The target is a DUF2188 domain-containing protein from Bradyrhizobium, or possibly one domain of it. The site spans parts of its strands, the adjoining loops and a helix.

Target sequence: MHASPVTTRVTMASEHQGIEYTIVQTINPSGWKWSFERHGRSPRTGIAFNRAEAIAAVRRAIDLLLREQQRQ

Starting minibinder: NVDAEEAKRLRRKIELLLKILEELAKKSKGKLKNKIKKAIKQIREMLKTITPDEIENFSERVAYKVKDFIKAAKGDDKAKEAFERIVKD

The predicted pose of the binder on its target:
Amino acid sequence: MHASPVTTRVTMASEHQGIEYTIVQTINPSGWKWSFERHGRSPRTGIAFNRAEAIAAVRRAIDLLLREQQRQ
Amino acid sequence: NVDAEEAKRLRRKIELLLKILEELAKKSKGKLKNKIKKAIKQIREMLKTITPDEIENFSERVAYKVKDFIKAAKGDDKAKEAFERIVKD
Repeated sequence: MHASPVTTRVTMASEHQGIEYTIVQTINPSGWKWSFERHGRSPRTGIAFNRAEAIAAVRRAIDLLLREQQRQ
Repeated sequence: NVDAEEAKRLRRKIELLLKILEELAKKSKGKLKNKIKKAIKQIREMLKTITPDEIENFSERVAYKVKDFIKAAKGDDKAKEAFERIVKD
């Protein structure tokens, strides 16, 4: 790795249960932001202290969304 | 999704959890004290930008972090009691 930038922003795109999500490392404040799109609504978002927590949180949020859609 | 009243309650919950961290930091030394102080700063900075839709997930993350610090501080009894009162509400 050559010269690194002063700040680094990591973006990850993946999928859980057929729903794509993104993970972004933030600066000021330092943290991890996750998001996924929802049909007919604004994106669902959240923040976490590290990458692993962000991934777990977004997967859980997707699971809750899908459970909500199945209540009947 | 979380309404405005629930968001206010969750923000208050996070502030109470921060007070536990502040007391733990006062009692702690060395690397643990520094870790707690960094966590307090990070949580306060995140609170400035967090939206009502994000607050519930964030409050869960803060609670887990406080629980871990109480463990690291060898289960301070006063902190443990305060924590349990907060998460049961």

The binder's second and third helices gather around the target's Ile47 and Phe49, reaching Pro29 in a loop and Trp34 and Thr45 on the strands. All structures and binding effects here are computed, and none has been measured. Each round makes swaps in the current lead, the best binder so far, and is judged against it.

Round 1 pairs E45Q, at a glutamate grazing target Pro29, with F58L, at a ring resting on target Ile47 and Phe49. The pair is predicted to be deleterious. The variant cannot be placed reliably, perhaps because leucine covers less of that hydrophobic patch, though either swap could be responsible.

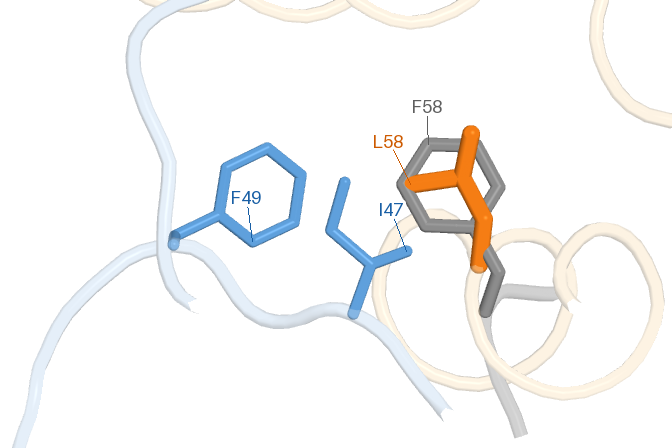
F58L near target Ile47 and Phe49, with the old side chain gray, the new one orange and target residues blue. These views use one predicted model apiece and draw its polar contacts as dashes; a bond that most other predictions lack is treated as absent in the text.

Round 2 tries T49F in the second helix, where threonine leans on target Pro29. The swap is predicted to be neutral and is not kept. Phenylalanine meets the same proline, so extra bulk alone seems to add little.

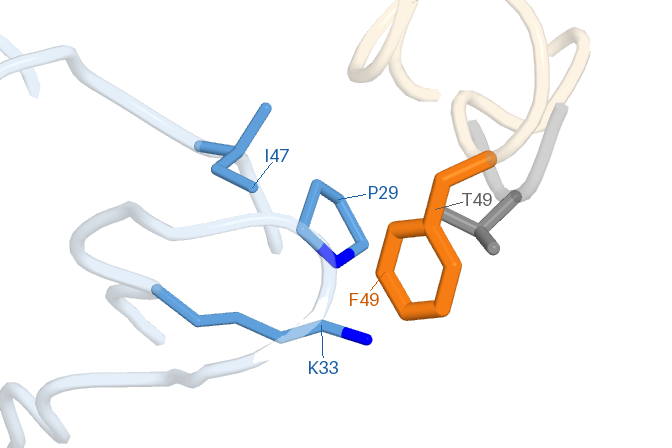
T49F beside target Pro29, Lys33 and Ile47.

In round 3, N57G removes a side chain lying against target Trp34, and V62I enlarges one that brushes target Phe49. This variant underperforms in silico. Its pose is uncertain; glycine may both give up the tryptophan contact and loosen the third helix.

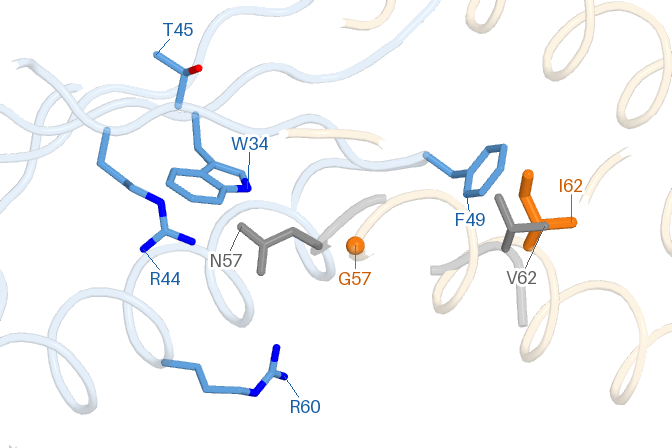
N57G and V62I with target Trp34, Thr45 and Phe49.

Round 4 brings N1S at the binder's amino terminus and A63R in its third helix, neither position in steady contact with the target. The result is a better predicted binder and becomes the current lead. The new residues also make no lasting contact, so the interface does not explain the gain.

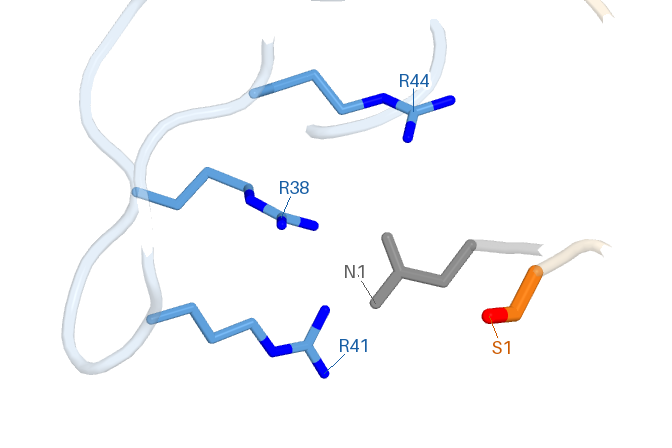
N1S shown with target Arg38, Arg41 and Arg44.

V62Y and K65Q, in round 5, replace residues that both lie against target Phe49 in this lead. Together they are expected to reduce affinity sharply. No dependable pose emerges. Tyrosine may crowd the target's ring, or glutamine may cover it less well than lysine's long chain.

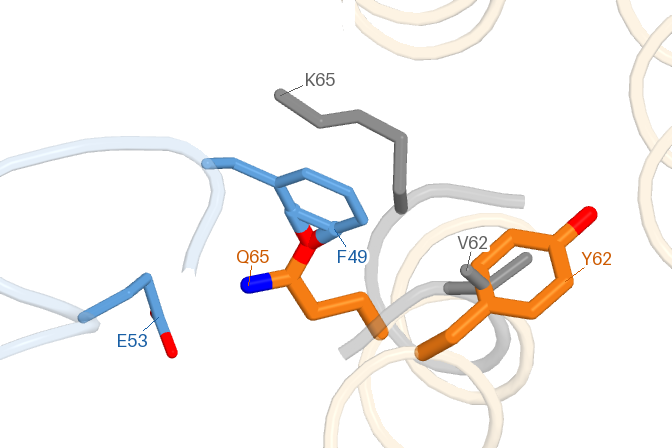
V62Y and K65Q around target Phe49 and Glu53.

Round 6 combines M46W, N57Q and Y64R. The methionine touches target Pro29, Ile47 and Phe49, the asparagine skims target Trp34, Ile47 and Ala57, and the tyrosine has no stable partner. The combination is predicted to diminish binding. Trp46 reaches target Gly31 but leaves Phe49, Gln57 rests on target Trp34, and Arg64 approaches the like-charged target Arg60. Binder Phe58 also loses target Phe49, and binder Glu60 its salt bridge to Arg60, suggesting a broadly disturbed fit.

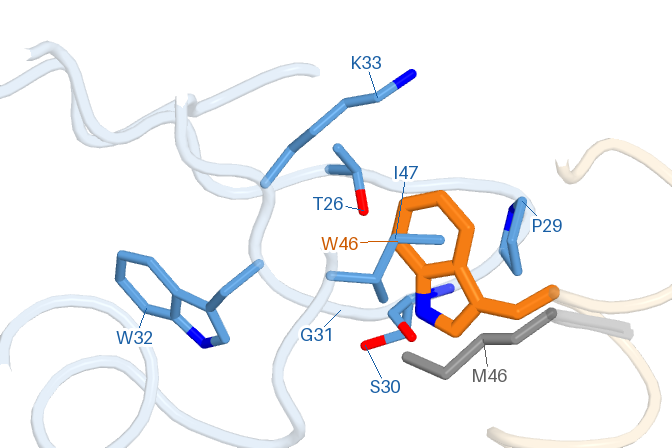
M46W among target Pro29, Gly31 and Ile47.

Round 7 makes T49I, at the threonine on target Pro29, along with K8A and D77G, away from the interface in the first and fourth helices. The trio outperforms in silico and is carried forward. Ile49 keeps the proline contact, while the other two remain off the target. A branched hydrocarbon may suit proline's nonpolar ring, but the credit cannot be divided.

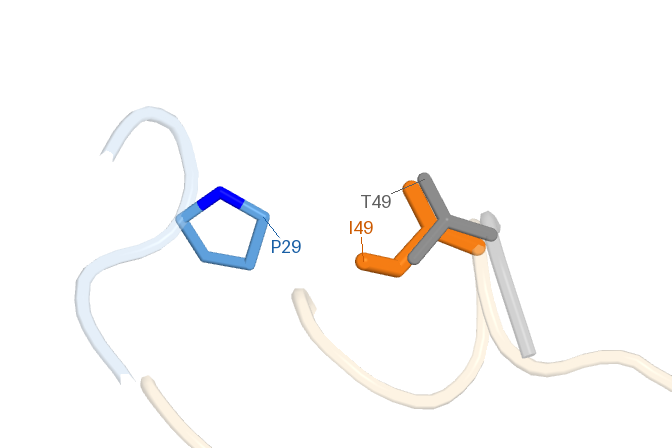
T49I next to target Pro29.

Round 8 tests Q42V, I49V and R61A. Gln42 hydrogen-bonds to the backbone of target Ser30 and touches Phe49, Ile49 sits on target Pro29, and Arg61 lies across target Phe49 and Ala57. The variant is a much poorer predicted binder, with no trustworthy pose. Valine cannot make glutamine's side-chain hydrogen bond, and trimming three side chains may remove too much surface.

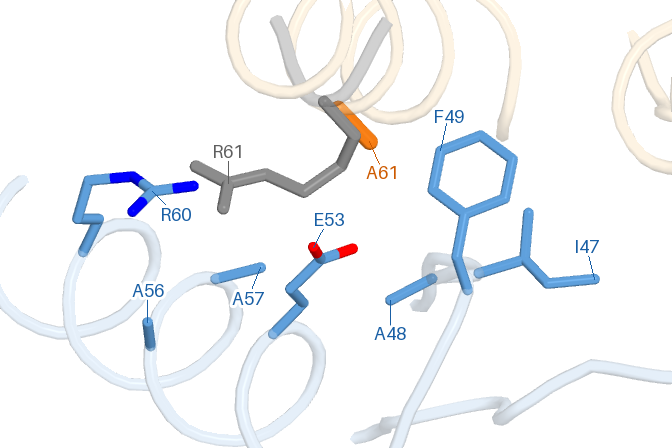
R61A facing target Ile47, Phe49 and Ala57.

In round 9, I43F and M46F put rings in place of residues touching target Phe49 and, for the methionine, Ile47. E54M replaces a glutamate that hydrogen-bonds to target Thr45 and lies along Gly46. The set is predicted to be strongly deleterious. The binder's placement becomes unclear, plausibly through crowding, loss of the hydrogen bond, or both.

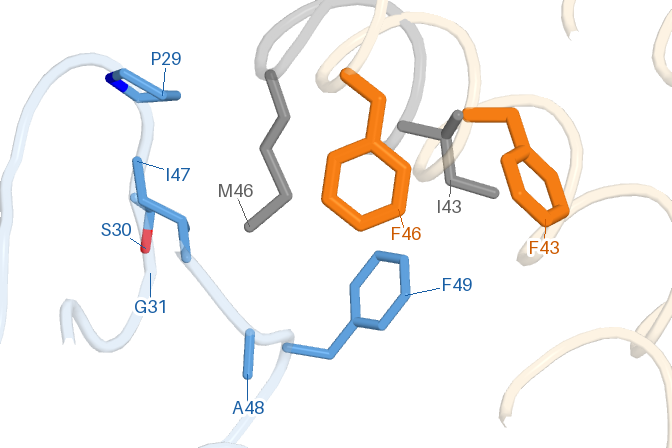
I43F and M46F near target Pro29, Ile47 and Phe49.

Round 10 changes the same glutamate with E54H, adding E45I at a contact with target Pro29 and K65A at a lysine that touches target Phe49 and forms a salt bridge with Glu53. Predicted affinity falls steeply. The pose is again unresolved. Alanine cannot keep the salt bridge, and histidine may fit the strand poorly.

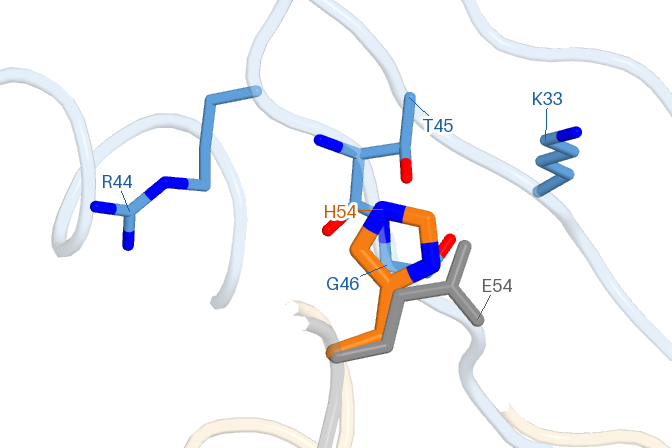
E54H, laid onto the earlier design's pose, with target Lys33, Thr45 and Gly46.

Round 11 isolates N57Q, lengthening the amide that rests on target Trp34. It underperforms in silico. Gln57 keeps that contact and gains a hydrogen bond to the backbone of target Ile47, but binder Lys65 loses its salt bridge and binder Arg61 nears target Arg60. The new bond may come at the price of shifting the helix.

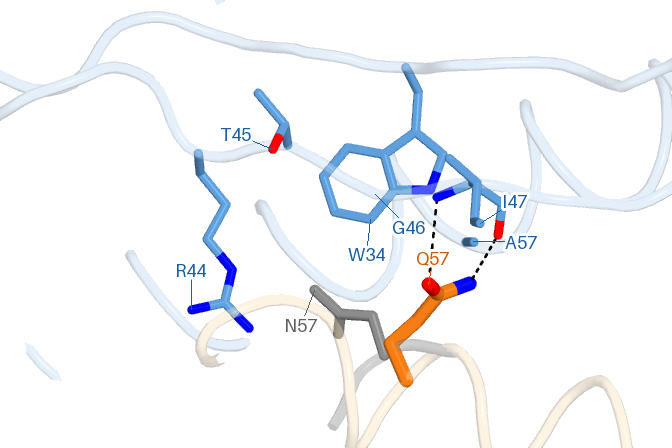
N57Q beside target Trp34, Thr45 and Ile47.

Round 12 joins E54R, at the hydrogen bond to target Thr45, with E60L, at a glutamate forming a salt bridge with target Arg60. These swaps are predicted to diminish binding greatly. No pose is well supported. Removing two acids and adding an arginine may be unwelcome on this rather basic surface.

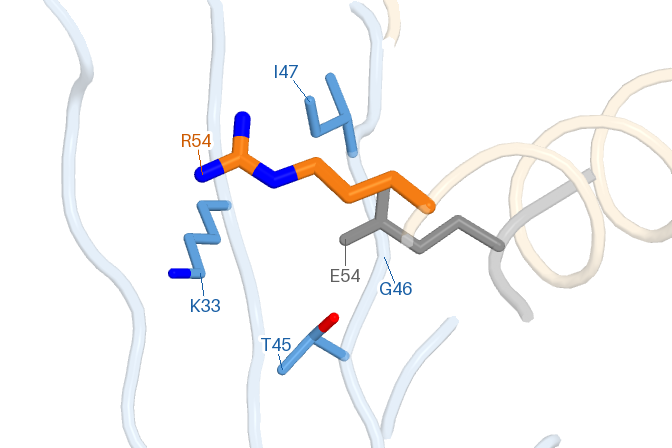
E54R near target Lys33, Thr45 and Gly46.

Round 13 combines R61A, at the arginine on target Phe49 and Ala57, with Y64R, at the tyrosine lacking a steady partner. The pair is predicted to be beneficial and gives the new current lead. Ala61 lightly touches target Ile47 and Phe49, while Arg64 lies against target Arg60 despite their like charges, and binder Glu60 loses its salt bridge. Alanine may let the helix settle while the arginines stack. Both swaps appeared earlier in losing combinations, which shows how a group can obscure its members.

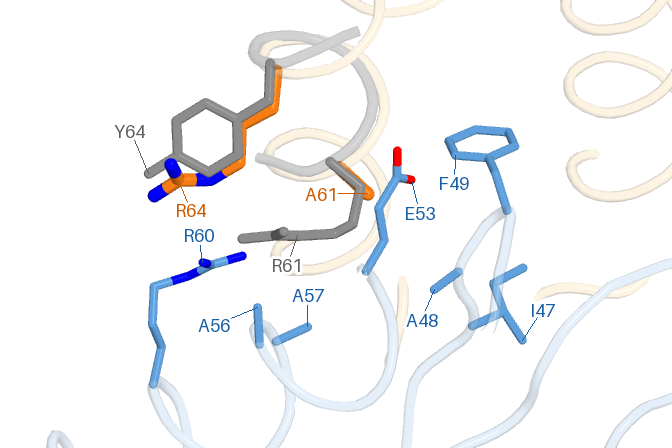
R61A and Y64R with target Ile47, Phe49 and Arg60.

Round 14 makes the single swap I43Q, at an isoleucine against target Phe49. It is expected to reduce affinity severely. The complex can no longer be modelled with confidence, probably because a polar amide is a poor substitute for hydrocarbon beside the aromatic ring.

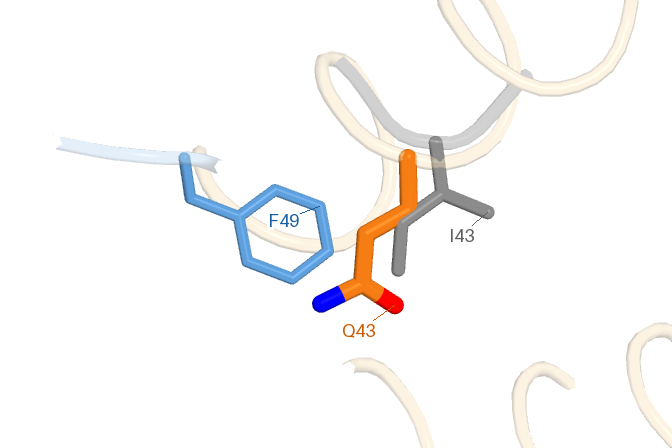
I43Q beside target Phe49.

In round 15, I49L reshapes the contact with target Pro29, and R64H replaces the arginine on target Arg60. This is a far poorer predicted binder. Leu49 still meets the proline, His64 only grazes Arg60, and binder Glu60 regains its salt bridge. The thinner contact at position 64 may matter, though leucine's share is unknown.

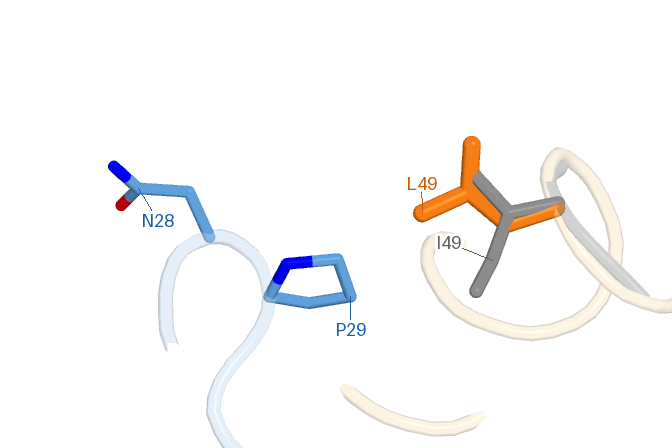
I49L near target Asn28 and Pro29.

Round 16 tries A61S, adding a hydroxyl where alanine skims target Ile47 and Phe49. The swap is predicted to be deleterious. Serine keeps those light contacts, but binder Asn57 loses a hydrogen bond to the backbone of target Thr45. A hydroxyl may suit this nonpolar spot poorly, and serine favors helices less than alanine does.

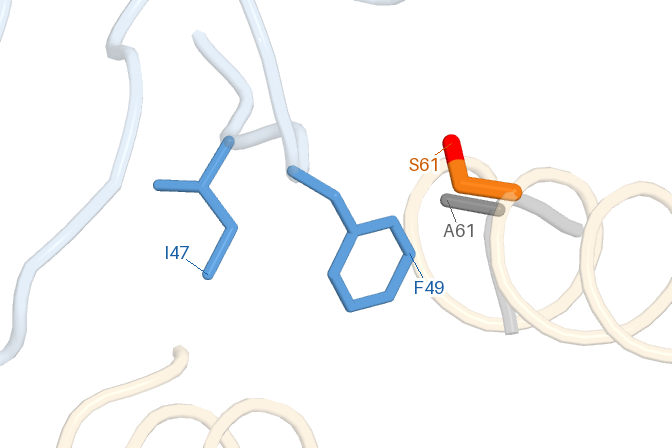
A61S facing target Ile47 and Phe49.

E60D, in round 17, shortens a glutamate that now has no steady target contact. It is predicted to boost binding and joins the current lead. Asp60 just reaches target Arg60, and the backbone of binder Asp53 gains a hydrogen bond to target Arg44. The shorter acid may allow better seating, though so faint a contact explains little.

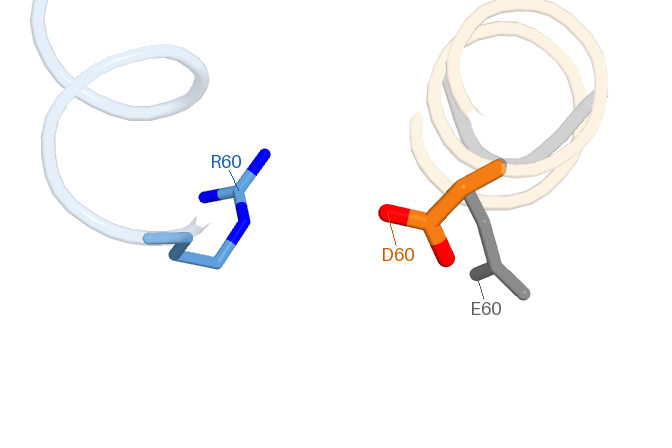
E60D next to target Arg60.

Round 18 revisits N57Q, with the asparagine now touching target Trp34 and hydrogen-bonding to the backbone of Thr45. The variant underperforms in silico. Gln57 keeps the tryptophan contact but not the bond, and binder Asp53 loses its link to target Arg44. Asparagine's shorter reach appears to fit this strand better.

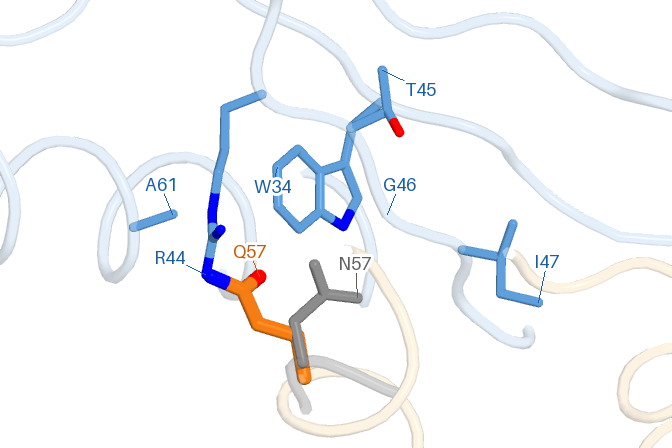
N57Q among target Trp34, Arg44 and Thr45.

The best design is the lead from round 17, carrying N1S, K8A, T49I, E60D, R61A, A63R, Y64R and D77G. It is a far better predicted binder than the start, with a confidently modelled interface.

Final sequence: SVDAEEAARLRRKIELLLKILEELAKKSKGKLKNKIKKAIKQIREMLKIITPDEIENFSDAVRRKVKDFIKAAKGDGKAKEAFERIVKD

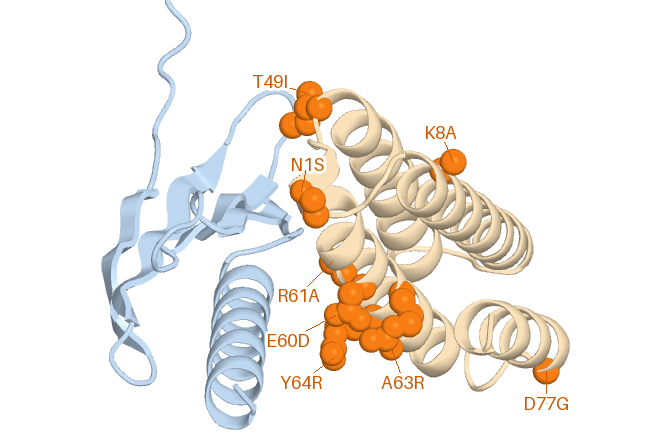
The final complex, target pale blue and binder pale orange, with side chains that differ from the start as orange spheres.

The predictions favor a hydrophobic cover for target Ile47 and Phe49, built from binder Ile43, Met46, Ile50 and Phe58 and edged by Gln42, with Ile49 on target Pro29. Along the strands they favor polar residues of the proper length: binder Glu54 bonding to target Thr45, and Asn57 touching Trp34 while bonding to the Thr45 backbone. Toward the target's helix they favor binder Lys65 for target Glu53, a short acid at position 60, and Ala61 together with Arg64.

Single swaps argue against glutamine at binder positions 43 and 57 and serine at 61. With less certainty, since the swaps came in groups, the predictions also disfavor aromatic rings at 43, 46 and 62, and replacing Glu54, Phe58 or Lys65.